A binder for the bacterial DUF1844 domain-containing protein faces a chemically mixed surface. Its helices place hydrophobic side chains beside hydroxyl and charged groups, and its loops are rich in proline. The problem was to bury the nonpolar parts without stranding polar groups away from water.

Target sequence: MPGGEPNPGEPPPPTFSSLILSLSTQALFTLGEIAESPDAEPQIDLLAGKQLIDLLGVLQEKTSGNLDAGESELMERILYDLRLRFVEIARRSTARPPEN

Starting nanobody (VHH) sequence: QVQLVESGGGLVQPGGSLRLSCAASRSGIIIDTMGWYRQAPGKERESVASHDVLGSTNYADSVKGRFTISRDNAKNTVYLQMNSLKPEDTAVYYCTTRLSPFIPPSWGQGTQVTVSS

Predicted structure:
Amino acid sequence: MPGGEPNPGEPPPPTFSSLILSLSTQALFTLGEIAESPDAEPQIDLLAGKQLIDLLGVLQEKTSGNLDAGESELMERILYDLRLRFVEIARRSTARPPEN
Amino acid sequence: QVQLVESGGGLVQPGGSLRLSCAASRSGIIIDTMGWYRQAPGKERESVASHDVLGSTNYADSVKGRFTISRDNAKNTVYLQMNSLKPEDTAVYYCTTRLSPFIPPSWGQGTQVTVSS
């Protein structure tokens, strides 16, 4: 199959969107929503996942009033989706649902 | 890694149209970039079109004006509308996604598009 993504030379410059998407992806790995490979079993670390979500919340707070419309919408979507997923995962485990 | 399922390929005459679709296996996650690459026999794989989470699109020069990429973020599904198809468009078309800019992409298995009389 394909041998990986073609290398375009330089990576794109980082943006605020790239930062929060990277943190969001890390949270998804930590919550077991995605795996490193198709054969890997998902691992769930609720405490670490909550920490990553809370970190994104801190970023939202610290950047309030300083994001363009696209950045603000993306941040809201990321936090909403991660928080909703976290509550569902916590309900399936023996842990209580965390507060925001 | 997200699993990807392509569909919509096939055989079509020059001037015809096809619509490819590709669904990511996980709904409820935010994917940065979804797009399409193609590879003809004996040629290097090339980018065809891409669509990022903010709505920005990009197209190869060879397909501009003929192909349109769109995506449905709720379903994590990307589409490629291919109009005015030419024999040079014959290739295996691969769906690709990136969860974030620094994560290696996921690739679909490919769907064959053949443009022939």

All structures and binding effects described here came from computational prediction, not from experiment. Residues are numbered sequentially along each chain, without an antibody scheme. Each design was built on and compared with the best so far, termed the working design. Initially this was the starting nanobody, for which no reliable binding pose emerged.

## Design 1: D32E

The D32E variant, set against the starting nanobody, was predicted to be a roughly equivalent binder. Lengthening this acidic CDR1 side chain left the pose unresolved, and the mutation was not kept.

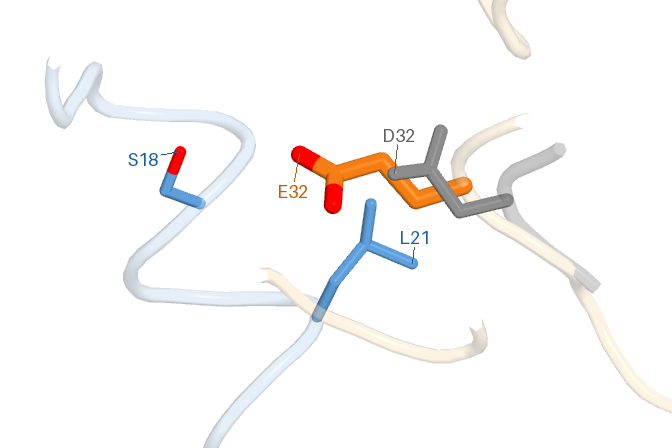
D32E near target S18 and L21, with the old side chain in gray, the new one in orange and target residues in blue. These views use one predicted model apiece and draw its polar contacts as dashes; the text follows the consensus of the predictions, so the two can differ.

## Design 2: D32L

Variant D32L behaved in the model much like the starting nanobody. Exchanging the charge for a hydrophobic group of similar size also gave no dependable pose, so the working design stood.

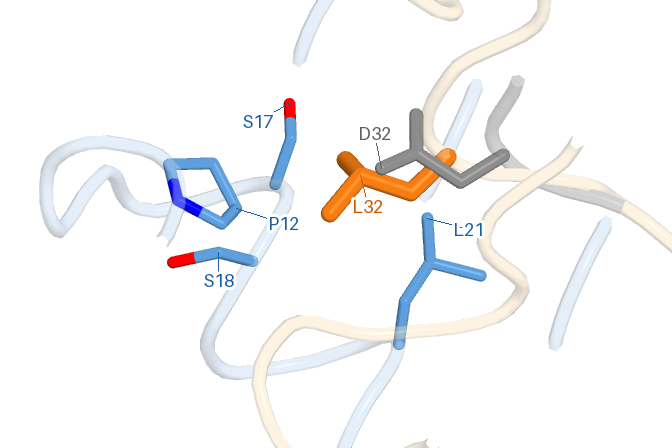
D32L beside target P12, S17, S18 and L21.

## Design 3: P101L

Predicted binding after P101L was stronger. A defined pose appeared, with the CDR3 leucine resting against target P14 and S18 and its backbone hydrogen bonded to target S22. Leucine offers greater nonpolar reach than proline and frees a backbone NH, either of which may have helped. This became the working design.

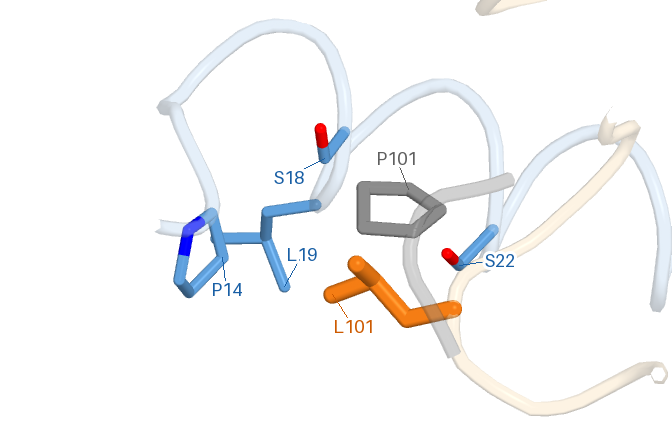
P101L near target P14, S18, L19 and S22, with the old binder laid onto the new pose.

## Design 4: D52Q

D52Q in the binder was expected to raise affinity. The CDR2 aspartate had made no consistent contact, whereas glutamine hydrogen bonded to target S18. Binder D32 also gained a bond to target S17, although binder Q1 and V53 lost packing. A longer, neutral amide probably reached a polar partner with less cost in shedding water. The mutation was kept.

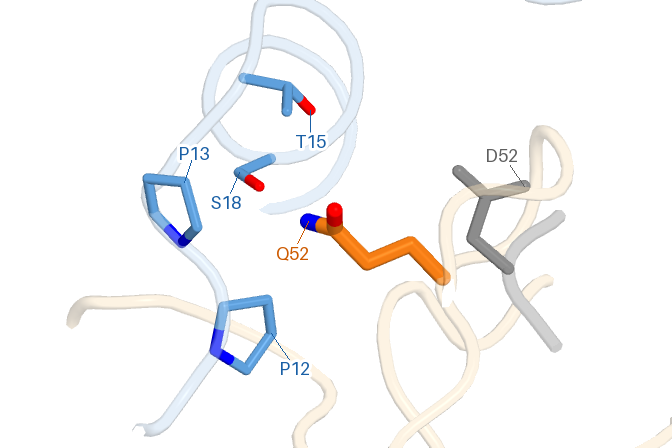
D52Q with target P12, P13, T15 and S18.

## Design 5: G28W+I103T

Computed binding strength for G28W+I103T seemed higher than for the working design. In CDR1, glycine had offered only a backbone hydrogen bond to target R85. Tryptophan lay against target L28, E33 and R85, while its backbone bonded to target R77. A broad indole can cover both a leucine and the aliphatic stems of charged residues.

In CDR3, threonine only grazed target T25 and F29, where isoleucine had packed against F29. The pose shifted, restoring binder V53 packing on target L21 and L74 but separating binder D32 from target S17 and S18. Both mutations were carried forward, their individual contributions unresolved.

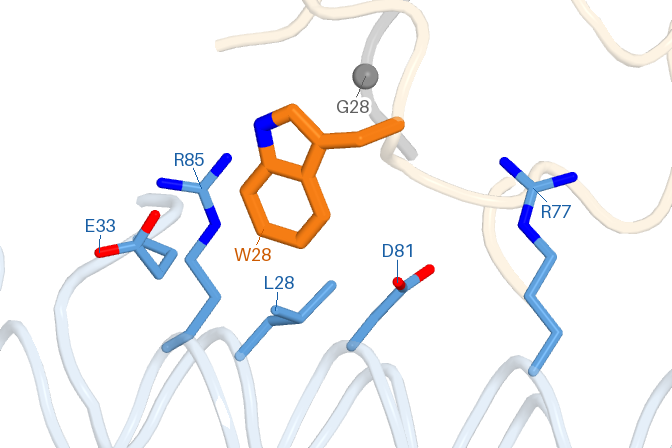
G28W among target L28, E33, R77, D81 and R85.

## Design 6: Y59W

After Y59W, the model indicated approximate parity in affinity with the working design. The CDR2 tyrosine had no steady partner, and tryptophan merely brushed target P6, while binder V53 lost contact with target L21. The position appeared too peripheral for a larger ring to matter, and tyrosine was retained.

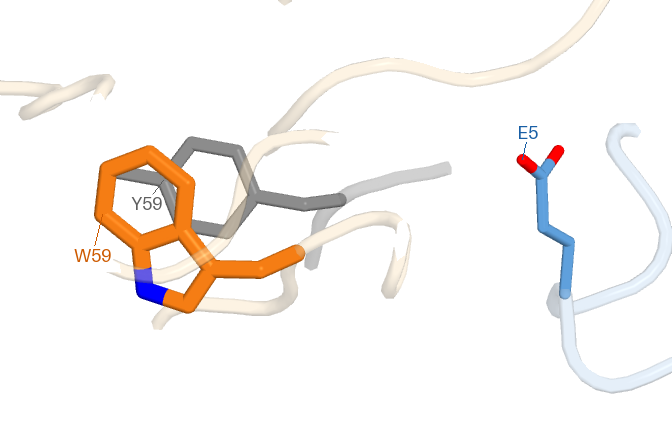
Y59W near target E5.

## Design 7: S100T

The S100T variant, set against the working design, was a weaker binder by prediction. Both residues sat against target S22 and T25, but the pose moved. Binder Y37 and L101 gained packing, while the W28 backbone lost its bond to target R77. The added methyl group may have crowded CDR3 against the helix. Serine was retained.

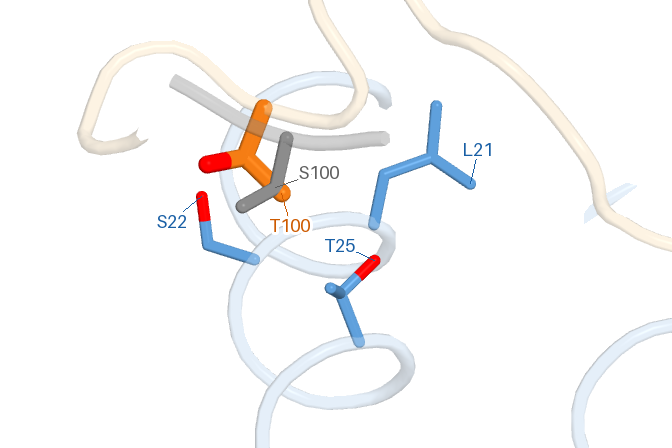
S100T against target L21, S22 and T25.

## Design 8: S100Q

Variant S100Q behaved computationally as a compromised binder. Glutamine preserved serine's packing and added hydrogen bonds to target Q26 and the S22 backbone. However, the pose again moved, breaking the bond from binder W28 to target R77 and pulling binder V53 off target L21 and L74. Local gains apparently did not repay the displacement, and the mutation was discarded.

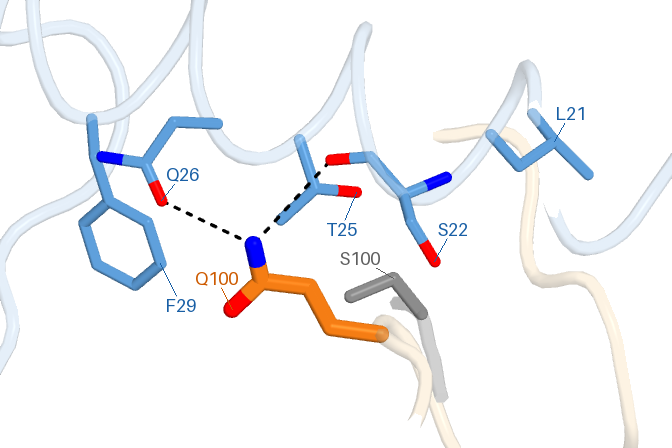
S100Q with target L21, S22, T25, Q26 and F29.

## Design 9: S27Y

Modelled binding after S27Y was weaker. The CDR1 serine had lightly touched target R77, whereas tyrosine found no stable partner. Binder Q1 gained a backbone bond to target A35, but W28 lost its own to target R77, suggesting that the ring disturbed the loop. The working design was unchanged.

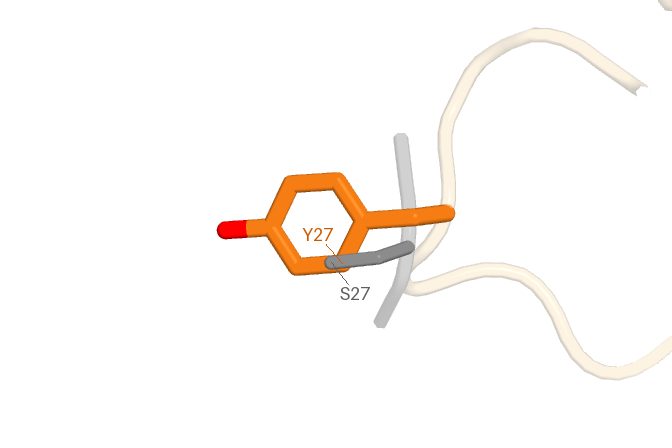
S27Y, with no target residue close enough to be drawn.

## Design 10: I29P

I29P in the binder was expected to lower affinity. Isoleucine had grazed target L28 and I34, and proline packed more closely on L28. Yet hydrogen bonds were lost between binder R26 and target E33, and between binder W28 and target R77. Proline's restricted backbone plausibly distorted CDR1, and it was not adopted.

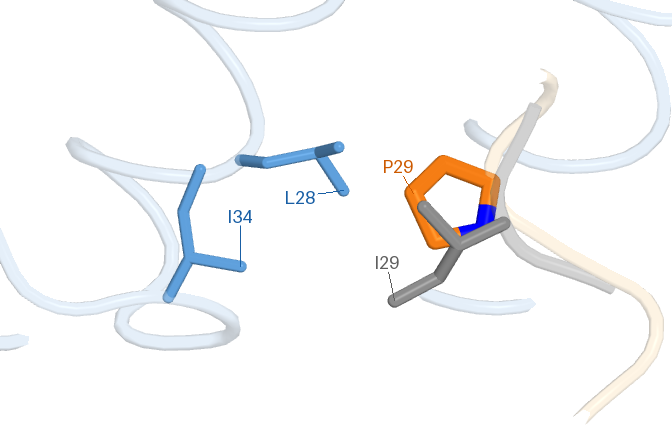
I29P beside target L28 and I34.

## Design 11: I30V+I31V+D32E

Predicted binding strength for I30V+I31V+D32E appeared higher than for the working design. V30 kept isoleucine's contacts with target L21 and L74 but exchanged target R77 for I78, a more uniformly hydrophobic setting. V31 just reached target L21, where I31 had lacked a steady contact. E32 retained aspartate's packing on L21 and extended to pack on and hydrogen bond with target S18.

Nearby, binder W28 gained contact with target D81 and binder I29 with target L28, while V53 and L54 lost some packing. All three CDR1 mutations entered the working design. None could be credited alone, since D32E had been tried singly only in a background without a defined pose.

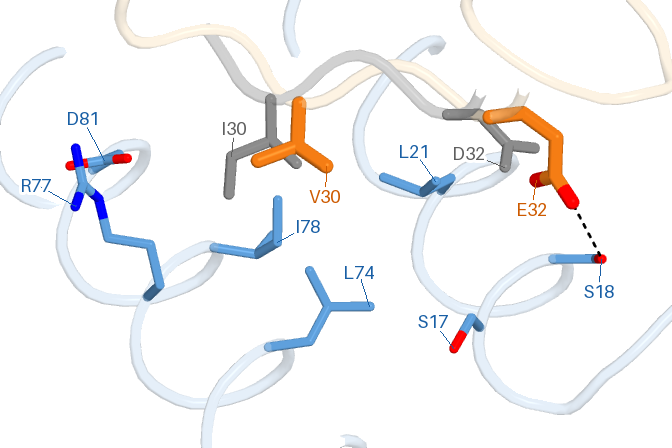
I30V and D32E among target S17, S18, L21, L74, R77, I78 and D81.

## Design 12: V30T

After V30T, the binder was predicted to show a loss in affinity. Threonine still met target L21 and I78 but no longer L74, and binder Q1 and Q52 lost hydrogen bonds. Because threonine nearly matches valine in shape, the likely cost was placing a hydroxyl among hydrocarbons. Valine was retained.

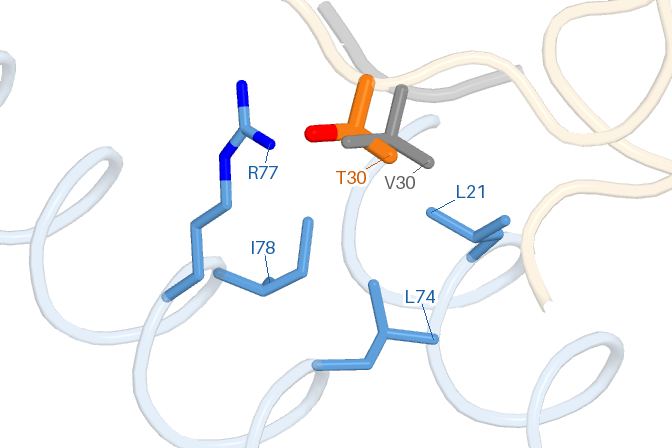
V30T with target L21, L74, R77 and I78.

## Design 13: W28K+V31L

The W28K+V31L variant, set against the working design, was modelled as a much weaker binder. No reliable pose remained. Lysine removed the ring that had covered target L28, E33, D81 and R85, while leucine added bulk near target L21. Either could have been responsible, and neither was kept.

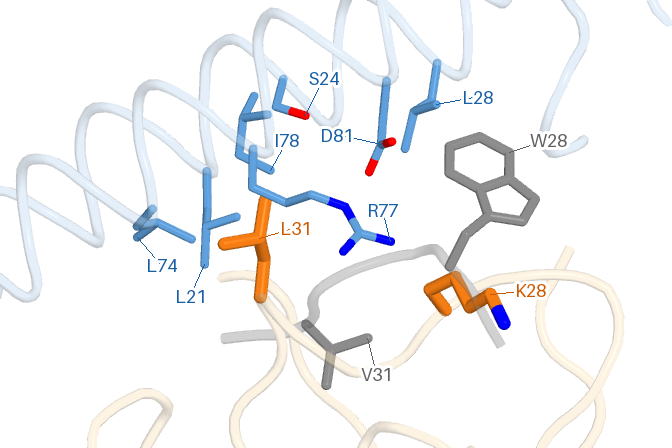
W28K+V31L laid onto the earlier pose, near target L21, L28, R77 and D81.

## Design 14: Q52Y

Variant Q52Y behaved in the prediction as a severely compromised binder. Glutamine by now packed on target P12 and hydrogen bonded to the P13 backbone, and tyrosine preserved only the packing. Binder S50, L99 and T103 also lost contacts. As the comparison with aspartate had suggested, this position seemed to suit a flexible, neutral hydrogen bond donor. Glutamine stayed.

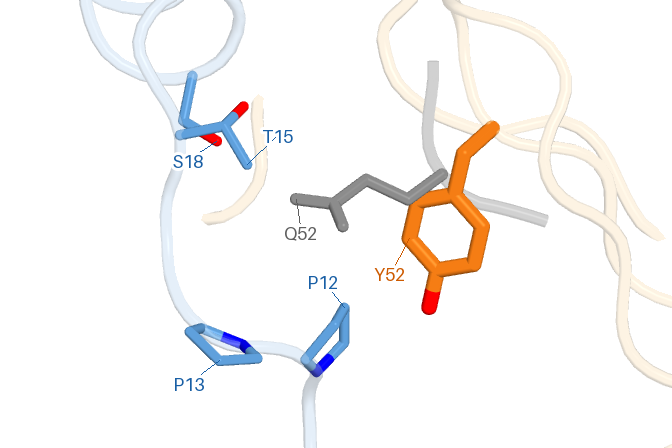
Q52Y beside target P12, P13, T15 and S18.

## Design 15: L99N

Computed binding after L99N was far weaker. The CDR3 leucine had packed against target T25, F29 and I34, with a backbone bond to T25. Asparagine kept only the T25 packing, and binder S47, S50 and Q52 lost contacts with the proline-rich loop. A polar amide was presumably a poor match for the hydrophobic patch, and it was rejected.

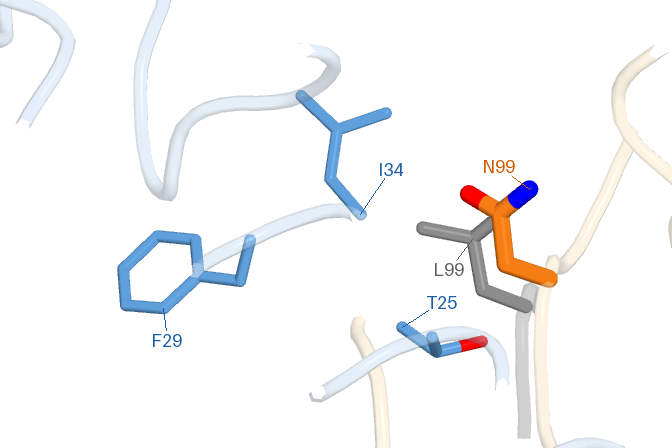
L99N against target T25, F29 and I34.

## Design 16: E32T+V53Y

E32T+V53Y in the binder was expected to lower affinity sharply. The pose became indeterminate. Threonine may have been too short to reproduce glutamate's bond to target S18, or tyrosine too large where the CDR2 valine had skimmed target S17 and L21. The causes could not be separated, and both mutations were dropped.

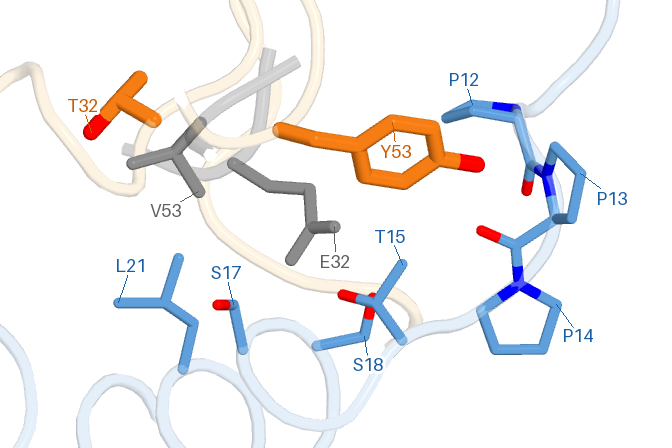
E32T+V53Y laid onto the earlier pose, near target P12, P14, S17, S18 and L21.

## Design 17: R26D

Modelled binding strength for R26D seemed far lower than for the working design. The CDR1 arginine had formed a salt bridge with target E33 and hydrogen bonded to its backbone. Aspartate made no lasting contact, and binder I29 and V30 lost some packing. Charge reversal probably replaced attraction with repulsion, so arginine was retained.

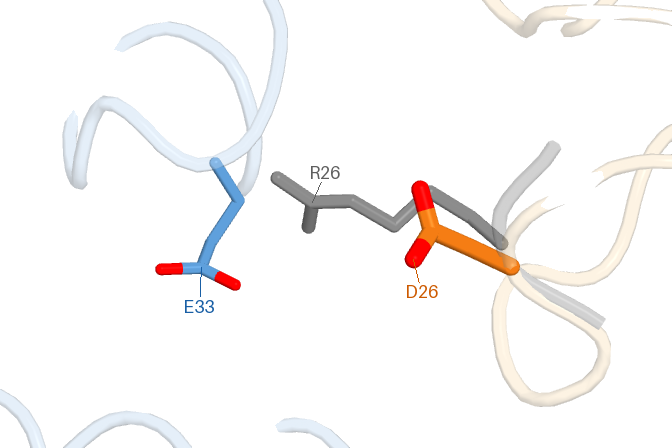
R26D near target E33.

## Design 18: I29L+T33Y+L101M

After I29L+T33Y+L101M, the model showed a large loss in affinity. Binder L29 kept target L28 but lost I34. Y33 abandoned threonine's contact with target P12, and M101 likewise lost P12 while keeping P14 and S18. The pose shifted, drawing binder W28 away from target L28 and E33. With packing reduced at every mutated site, no single cause could be assigned, and the set was discarded.

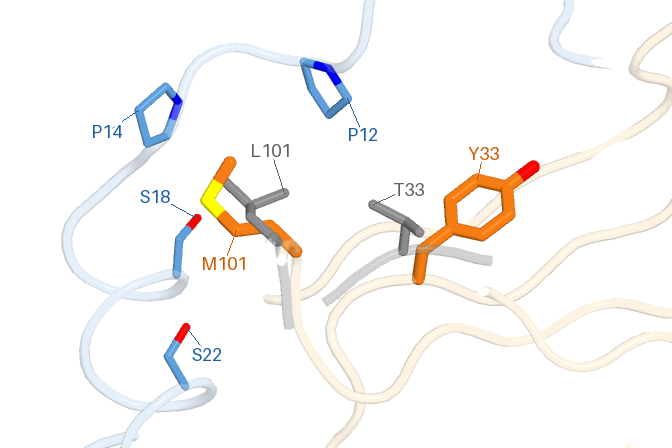
T33Y and L101M with target P12, P14, S18 and S22.

## Design 19: N58V+S100F

The N58V+S100F variant, set against the working design, was predicted to be a much weaker binder. It had no dependable pose. The CDR2 asparagine had rested on target P8, and the serine on target S22. Crowding by phenylalanine would agree with the earlier enlargements at position 100, although N58V may also have contributed. Neither mutation was kept.

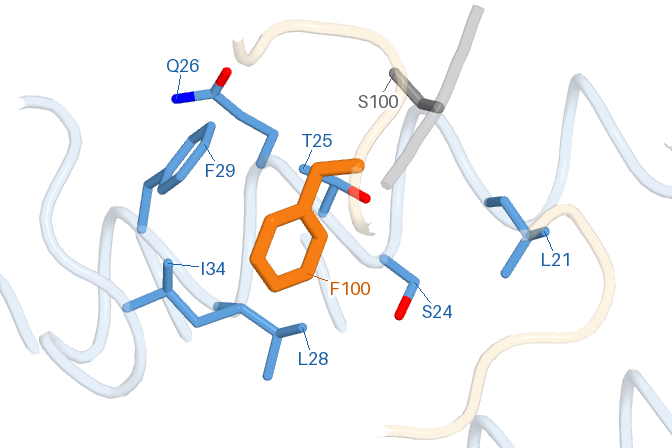
S100F laid onto the earlier pose, near target L21, T25, Q26 and F29.

## The resulting binder

The best overall was design 11, carrying G28W+I30V+I31V+D32E+D52Q+L101's introduction (P101L)+I103T. It was predicted to bind far better than the starting nanobody, although confidence in its interface was only moderate.

Final sequence: QVQLVESGGGLVQPGGSLRLSCAASRSWIVVETMGWYRQAPGKERESVASHQVLGSTNYADSVKGRFTISRDNAKNTVYLQMNSLKPEDTAVYYCTTRLSLFTPPSWGQGTQVTVSS

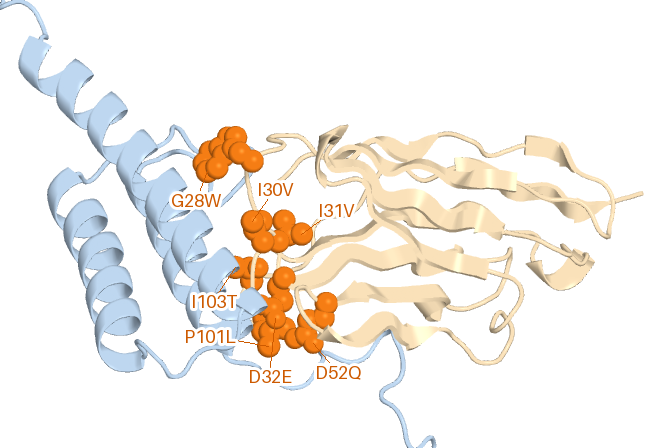
The final complex, with the target in pale blue, the binder in pale orange and side chains differing from the start as orange spheres.

The predictions favored hydrophobic coverage of the helices, flanked by well-placed polar groups. In CDR1, this meant arginine at 26 for target E33 and a small nonpolar residue at 30 for target L21, L74 and I78. A broad aromatic at 28, spanning target L28 and R85, and glutamate at 32, reaching target S18, were also favored, though only in combination with other mutations. In CDR3, the models preferred leucine at 99 against target F29 and I34, a small serine at 100, and leucine at 101 against target P12, P14 and S18. Glutamine at 52 engaged the proline-rich loop, alongside binder Y37, S47, S50 and N58.

The predictions disfavored polar side chains at 30 and 99, an acid at 26, proline at 29, tyrosine at 27 or 52, and enlargement at 100. Extra local contacts offered no predicted benefit when they came at the expense of the fit elsewhere.